Designing an antibody Fv against an ArsR family transcriptional regulator

Target (residues named without a prefix): MAGPHTSRLTETFDLLSHPYRRYVLYYLTRESEAVGIDTLAAVIANWDGDGTKTPPGSGRRDVETALRHTHLPKLADAGIVLFGTNADAIEFRATDRFDRILEETARLDGYMQTAPSE

Starting Fv (heavy chain H:, light chain L:, each numbered sequentially): VH: QITLKESGPTLVKPTQTLTLTCSFSGFSMSTSRVAVGWIRQPPGKALEWLALIFAKGTKSHTTSLKTRLTISKDTSKNQVVLTMTNMDPVDTATYYCARLVRTSIFGREHFDIWGQGTTVTVSS VL: ELVLTQPPSVSAAPGQKVTISCSGSSSDAEYLRISWYQQLPGTAPKLLIYDNDQRASGIPDRFSGSKSGTSATLGITGLQTGDEADYYCGTYIRSDYAVVFGGGTELTVL

Modelled complex:
């Protein structure tokens, strides 16, 4: 059994090991308000970056099922997202420390959108 | 050029309801990741955040005044409206609206552009 | 409930430097990003610094920000009489959609 420091690091890598979880977090980081699971599923199903379409042929329904039953509960158990009362709204619980890790993985995934411009 | 301007009565009587309108230009709340907030400042005192409304309708209010405050928007008119019930002389303050934005995807929200403020006096 | 504490006042002579602190009341403040606002007498606040250390557009580099742990600092060098103002720190708490300001610091340039 790993000690507390190793467990925290291992948990972080586990959370970021699946492309669906990374892209959920990238999208939630961009948004200022809660996001519907159907929107997250659509964003992921249309994703076309390097290695980001892990299950070939996955449809929006398959992505939504994976988000609802596997990935979002895992992020919520780790305290990274919060479910709304009716469980259709997902809020990102960003921390300064986690944001730095996400920024680097986003760059490596080729996610980075540069347009904060208005 | 981005601007915000507060409008409404400058004098209200105790117990009355205050309605303030923030009219803005140079940005839209239709699809943006922005919010508009209200902040007040009693004479000689600190800034006090009151409420926020985001582009998609998420709202928040300072806890101590939550039952007295209502915030709403009319996206097509570029307006945000604050209503505060049961006004009291201690609510005398300058009221500001301001735009809340995030400059970096991984940054945090801050008020980048402020209106000039409108002074509201609550007196009989 | 998060409280941001600032000294009530600071002063320094023209040309000198001054720092203004902003201390968070809980360990959760370590994760927050601090913004700084200048309020010249009789005017609305103006953004100086966001995300702890990023200058807003048009702000001269004699204004700087930093953060260590739960405490943030605004630094002003080459003080000018026009810097005489009230200075507020602030932060946004994403989980609550809430804004918190510090109590403000009155800078006097002697």
């Amino acid at each position: 059994m790993a000690g507390p420091h190793t467990s925290r690091l291992t948990e972080t890598f586990d959370l970021l090991s699946h492309p669906y979880r990374r892209y959920v977090l990238y999208y939630l980081t961009r948004e200022s308000e809660a996001v519907g699971i159907d929107t997250l599923a659509a964003v992921i199903a249309n994703w076309d970056g390097d290695g980001t379409k892990t299950p070939p042929g996955s449809g929006r329904r398959d992505v939504e099922t994976a988000l609802r039953h596997t990935h979002l509960p895992k992020l919520a158990d780790a305290g990274i997202v919060l479910f709304g009362t009716n469980a259709d709204a997902i809020e990102f619980r960003a921390t300064d420390r986690f944001d730095r890790i996400l920024e680097e993985t986003a760059r490596l995934d080729g996610y980075m959108q540069t347009a904060p411009s208005e | 050029q981005i601007t915000l301007k507060e409008s409404g009565p400058t004098l209200v009587k105790p117990t009355q309801t205050l309605t303030l309108t923030c009219s803005f230009s140079g940005f839209s709340m239709s699809t943006s990741r922005v919010a508009v907030g209200w902040i007040r400042q009693p004479p000689g005192k600190a800034l006090e955040w009151l409420a926020l409304i985001f582009a998609k309708g998420t709202k928040s209010h300072t806890t101590s005044l939550k039952t007295r405050l209502t915030i709403s928007k009319d996206t097509s008119k570029n307006q945000v409206v604050l209503t505060m019930t049961n006004m009291d002389p201690v609510d005398t303050a300058t009221y500001y609206c301001a735009r809340l934005v995030r400059t970096s995807i991984f940054g945090r929200e801050h008020f980048d552009i402020w209106g000039q403020g409108t002074t509201v006096t609550v007196s009989s | 409930e998060l409280v941001l504490t600032q000294p009530p006042s600071v002063s320094a002579a023209p040309g000198q430097k001054v720092t203004i602190s902003c201390s968070g009341s809980s360990s959760d403040a370590e994760y927050l990003r601090i913004s700084w606002y200048q309020q010249l007498p009789g005017t609305a606040p103006k953004l100086l610094i966001y995300d702890n250390d990023q200058r807003a557009s048009g702000i001269p580099d004699r204004f700087s920000g930093s953060k260590s742990g739960t405490s943030a600092t605004l630094g002003i060098t080459g003080l000018q009489t026009g810097d005489e103002a009230d200075y507020y720190c602030g932060t946004y708490i994403r989980s609550d959609y809430a804004v918190v300001f510090g109590g403000g610091t009155e800078l006097t340039v002697l």

All structures and binding effects here are model predictions, untested by experiment.

1. Problem: H:Arg108 forms a salt bridge with the target's Asp99. What does H:Arg108Gly do? Solution: It is predicted to impair binding. Glycine makes no lasting contact, and H:Glu109 loses its hydrogen bond to Ser32. The missing charge pair probably matters, and a more flexible loop may add to the cost.

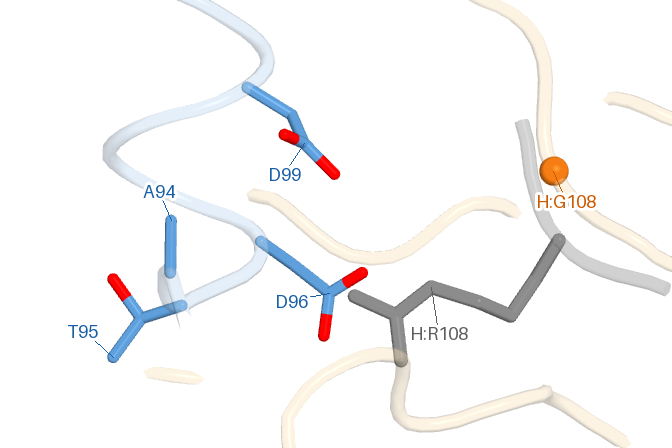
H:Arg108Gly, with the old side chain gray, the new residue orange, and the target's Asp96 and Asp99 among those in blue. The close-ups each come from a single predicted structure, whose polar contacts are dashed; the text follows the consensus of the predictions, so the two can differ.

2. Problem: How does H:Arg108Ser, replacing the same partner of Asp99, compare with the template, still the starting Fv? Solution: It underperforms in silico. Serine finds no stable partner, presumably being too short and lacking the charge to pair with aspartate.

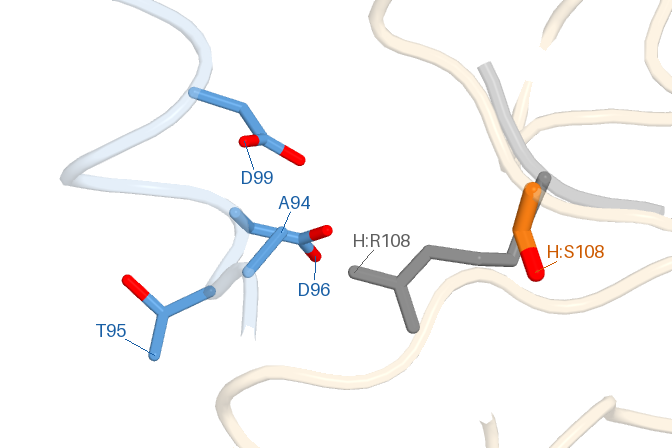
H:Arg108Ser with target Thr95, Asp96 and Asp99.

3. Problem: H:Lys56 pairs with Glu31 and contacts Glu33, H:Arg102 hydrogen-bonds to the backbone from Thr29 to Glu31, and L:Ser95 grazes Glu91 and Arg93. What follows from H:Lys56Tyr + H:Arg102Ile + L:Ser95Trp? Solution: The predicted effect is strongly negative, and the Fv cannot be placed reliably. Removing two positive charges near an acidic loop may be responsible, though the substitutions cannot be judged separately.

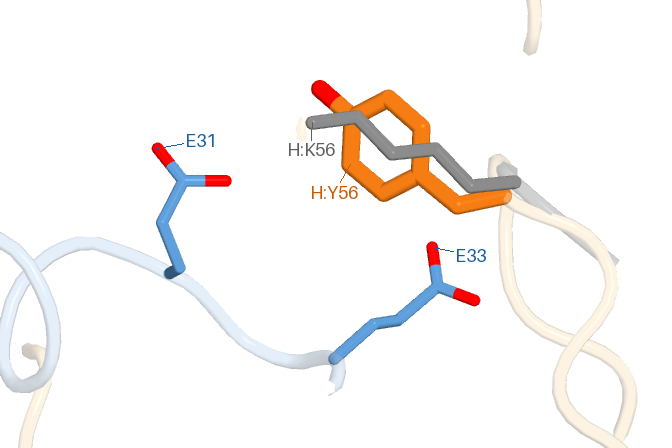
H:Lys56Tyr overlaid on the template's pose, with target Glu31 and Glu33.

4. Problem: H:Arg102 and L:Arg94 hydrogen-bond to the backbone between Leu28 and Glu31, and H:Glu109 to Ser32. H:Phe106 rests against Thr29, Leu102, Glu103, Ala106 and Met112. How does H:Arg102Lys + H:Phe106Thr + H:Glu109Asp + L:Arg94Gly fare? Solution: This candidate is predicted to impair binding severely. No dependable complex emerges, perhaps because the smaller side chains give up both aromatic packing and hydrogen-bonding reach.

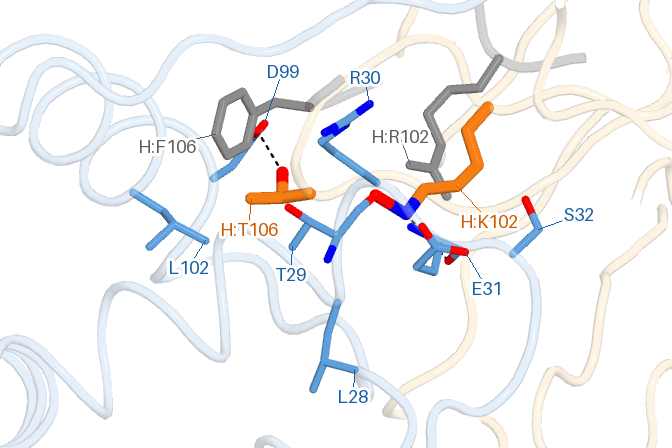
H:Phe106Thr and H:Arg102Lys with target Leu28 through Ser32, Asp99 and Leu102.

5. Problem: L:Arg94 lies against Phe92 and hydrogen-bonds to the backbone of Leu28 and Glu31. What does L:Arg94Val do alone? Solution: It underperforms by a wide margin in silico, leaving the binding mode uncertain. Valine's short, nonpolar side chain cannot donate those hydrogen bonds, a likely cause.

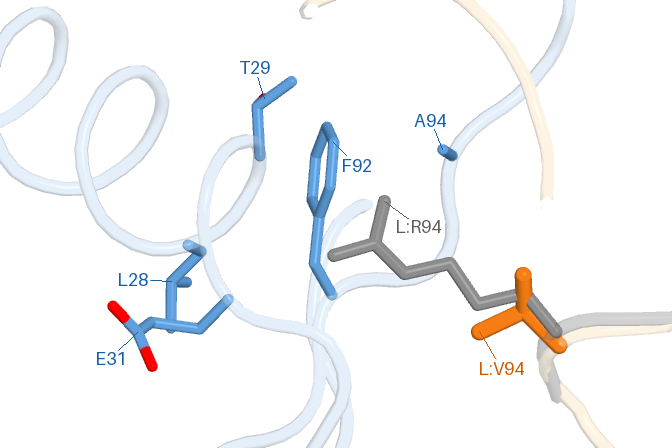
L:Arg94Val overlaid on the template's pose, with target Leu28, Glu31 and Phe92.

6. Problem: H:Ser104 has no stable contact, H:Ile105 leans on Thr29, Arg30 and Gln113, and L:Tyr97 on Glu91. What comes of H:Ser104Glu + H:Ile105Thr + L:Tyr97Arg? Solution: The candidate is predicted to improve binding and becomes the template. L:Arg97 forms a salt bridge with Glu91 and a hydrogen bond to the Ser32 backbone, H:Thr105 bonds to the Gln113 backbone, and H:Glu104 stays free. Elsewhere, L:Arg33 pairs with Glu103 and L:Arg94 with Asp99, while L:Arg94 loses its earlier backbone bonds and H:Arg102 its bond to Glu31. Better charge matching plausibly explains the joint gain.

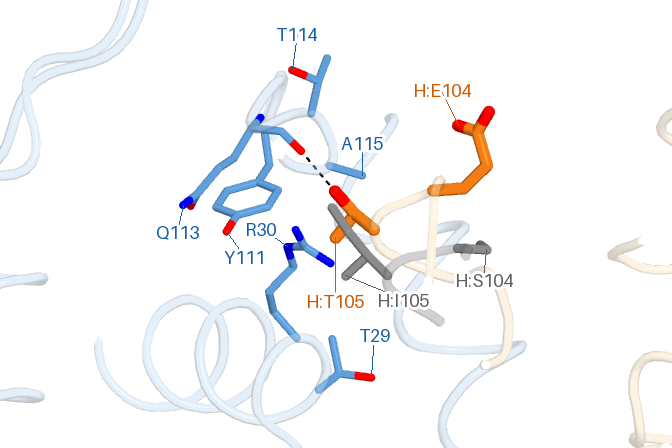
H:Ile105Thr and H:Ser104Glu with target Thr29, Arg30 and Gln113.

7. Problem: In this template, L:Ser95 has no lasting target contact. What does L:Ser95Val change? Solution: The predicted effect is positive, and the substitution is kept. Valine settles against Arg93, probably adding nonpolar contact where serine offered little.

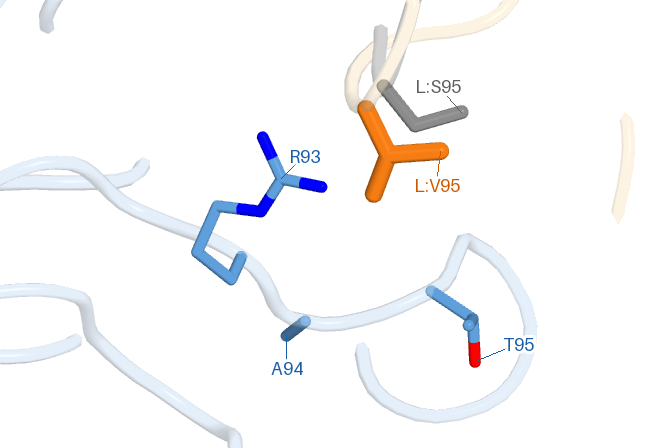
L:Ser95Val with target Arg93, Ala94 and Thr95.

8. Problem: H:Gly57 bonds through its backbone to Glu33, L:Glu30 pairs with Arg100, and L:Tyr92 brushes Asp96. How does H:Gly57Ile + L:Glu30Gln + L:Tyr92Phe compare? Solution: It underperforms the template in silico. H:Ile57 and L:Phe92 preserve the old contacts and H:Arg33 gains one with Pro116, but L:Gln30 hardly reaches Arg100. The lost salt bridge is a plausible cause, though not an isolated one.

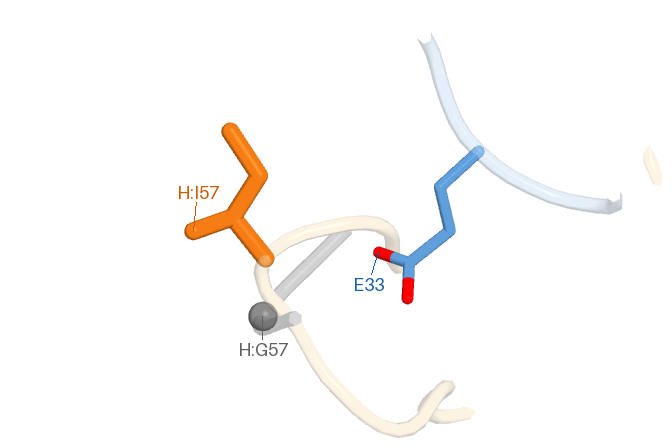
H:Gly57Ile with target Glu33.

9. Problem: H:Lys56 contacts Glu33, H:Arg102 bonds to the backbone of Thr29 and Arg30, and H:Phe106 sits among Thr29, Leu102, Glu103 and Ala106. What about H:Lys56Tyr + H:Arg102Gln + H:Phe106Tyr? Solution: Binding is predicted to be greatly impaired, with no trustworthy arrangement to inspect. Glutamine may miss arginine's bonds, or the added hydroxyl at H:106 may fit poorly.

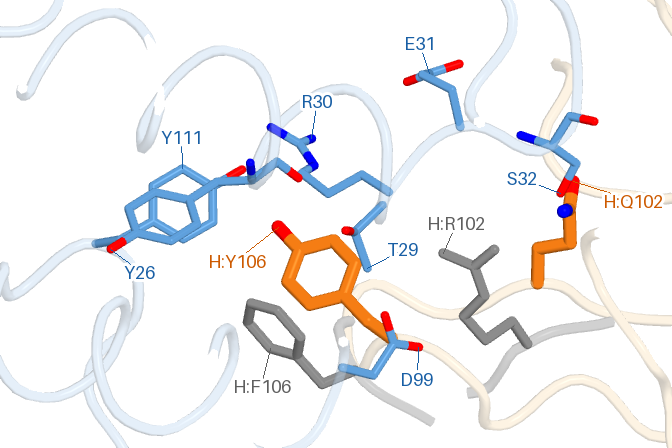
H:Phe106Tyr and H:Arg102Gln overlaid on the template's pose, with target Tyr26, Thr29 and Arg30.

10. Problem: H:Phe54 covers Ser32 and Glu33. What is the effect of H:Phe54Thr? Solution: The predicted effect is sharply negative, and the Fv's position becomes unclear. The broad ring likely supports this target loop in a way that small, polar threonine cannot.

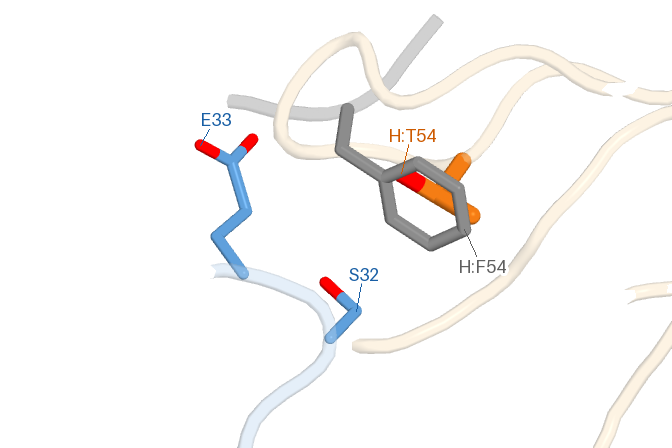
H:Phe54Thr with target Ser32 and Glu33.

11. Problem: H:Met29 and H:Val101 lack stable target contacts, H:Arg108 pairs with Asp96 and Asp99, and H:Glu109 bonds to Ser32. How does H:Met29Leu + H:Val101Phe + H:Arg108Ser + H:Glu109Arg fare? Solution: It outperforms the template in silico and replaces it. Of the new residues, only H:Arg109 engages the target, bonding to the Arg30 backbone. H:Ser32 now meets Glu31 and H:Arg33 meets Glu118, although H:Arg102 loses its Thr29 bond and nears the like-charged Arg30. H:Arg108Ser alone was unfavorable in the starting Fv, so its companions or the changed template probably compensate.

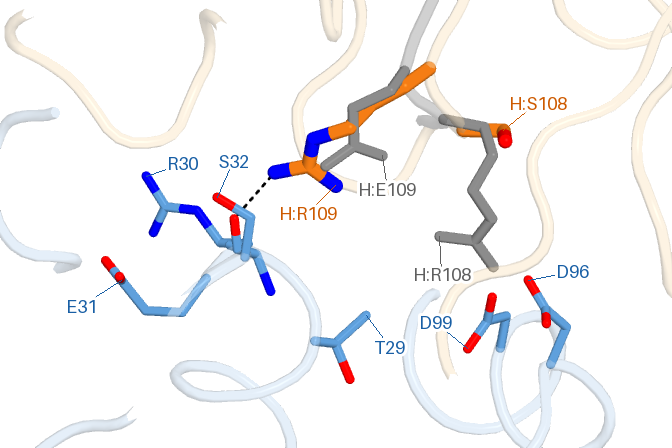
H:Glu109Arg and H:Arg108Ser with target Arg30, Ser32, Asp96 and Asp99.

12. Problem: H:Lys56 touches Glu33, H:Thr105 touches Arg30 and Met112, and L:Leu32 touches Asp96. L:Arg94 now lies along Phe92 and Asp96, bonds to the backbone of Ala94 and Thr95, and pairs with Asp99. What does H:Lys56His + H:Thr105Glu + L:Leu32Asn + L:Arg94Ser do? Solution: It is predicted to impair binding markedly and yields no reliable complex. Losing L:Arg94 could suffice, judging by candidate 5, but the other substitutions may contribute.

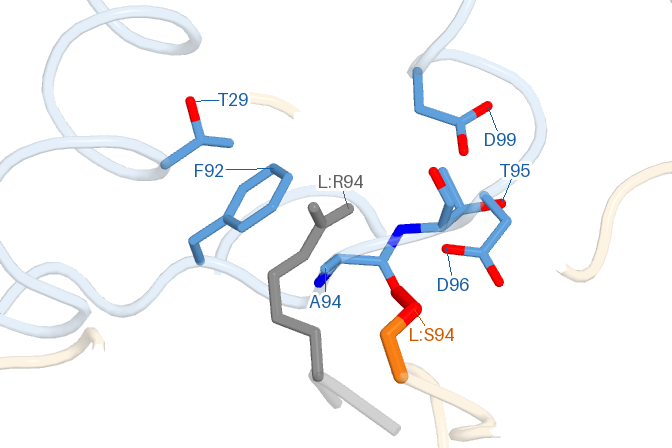
L:Arg94Ser with target Phe92, Ala94, Thr95, Asp96 and Asp99.

13. Problem: H:Ser32 contacts Glu31 and Glu118, H:Lys56 contacts Glu33, and H:Arg102 rests on Arg30 while pairing with Glu118. H:Phe106 nestles among helix residues including Tyr26, Ala106, Tyr111 and Met112. What results from H:Ser32Gln + H:Lys56Tyr + H:Arg102Tyr + H:Phe106Met? Solution: The candidate underperforms heavily in silico. H:Gln32 only skims Tyr27 and Glu31, H:Tyr56 shifts to Ala34 and Val35, and H:Tyr102 meets Glu31 and Glu33. H:Met106 contacts Tyr26, Arg100, Leu102, Glu103 and Tyr111, and H:Arg33 pairs with Glu31. These contacts apparently cannot repay the losses, which include H:Arg102's salt bridge, H:Phe54's contact with Ser32, and the backbone bonds of H:Gly57 and H:Thr58 to Glu33.

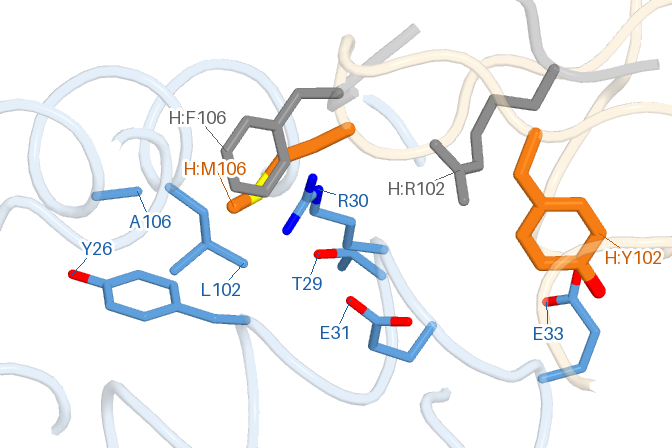
H:Phe106Met and H:Arg102Tyr with target Tyr26, Glu31, Glu33 and Leu102.

14. Problem: L:Arg94 spans target residues from Phe92 to Asp99. How does L:Arg94Trp perform there? Solution: The predicted effect is large and negative, with the docking unresolved. Since valine also fared poorly, the position seems to need arginine's charge and hydrogen bonds more than bulk.

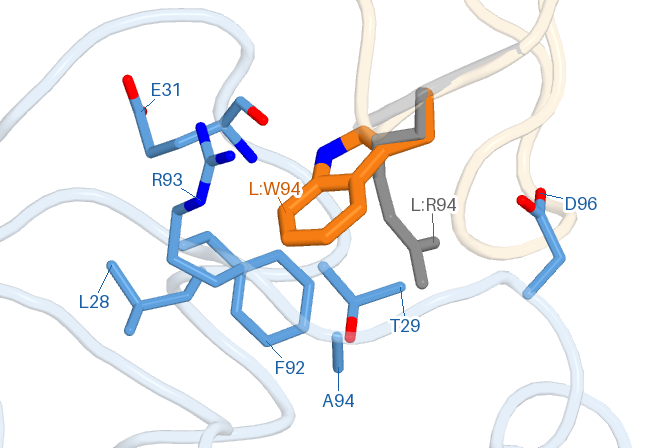
L:Arg94Trp overlaid on the template's pose, with target Phe92, Ala94 and Asp96.

The best design combines candidates 6, 7 and 11 and is predicted to bind far better than the starting Fv, with a confidently modelled interface: VH: QITLKESGPTLVKPTQTLTLTCSFSGFSLSTSRVAVGWIRQPPGKALEWLALIFAKGTKSHTTSLKTRLTISKDTSKNQVVLTMTNMDPVDTATYYCARLFRTETFGSRHFDIWGQGTTVTVSS VL: ELVLTQPPSVSAAPGQKVTISCSGSSSDAEYLRISWYQQLPGTAPKLLIYDNDQRASGIPDRFSGSKSGTSATLGITGLQTGDEADYYCGTYIRVDRAVVFGGGTELTVL

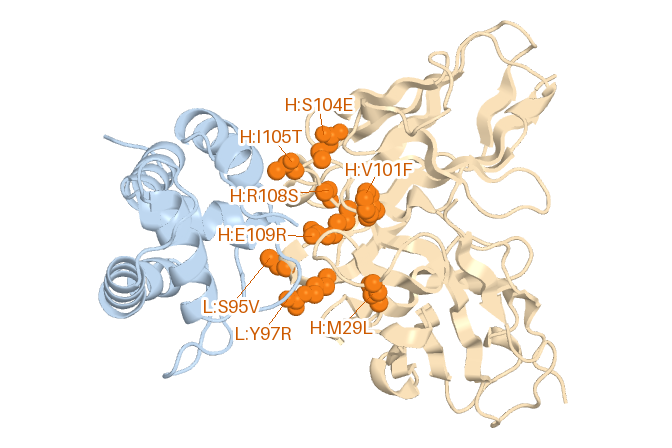
The final complex, with the target pale blue, the binder pale orange and side chains that differ from the start as orange spheres.

The predictions favor arginines facing this target's acidic residues: L:Arg94 at Asp99, L:Arg97 at Glu91, L:Arg33 at Glu103, and H:Arg33 and H:Arg102 at Glu118. They also favor an aromatic ring at H:54, backbone hydrogen bonds from H:55 through H:58 to Glu33, a small nonpolar side chain at L:95, and phenylalanine at H:106 against the helices. Single substitutions support L:Arg94, H:Phe54 and L:Val95, while the rest is inferred from contacts and combined changes.

The predictions argue against replacing L:Arg94, shrinking H:Phe54, or removing a salt bridge without compensation. Every candidate altering H:Lys56, H:Arg102 or H:Phe106 fares far worse in silico, so these are best kept, although none was changed alone.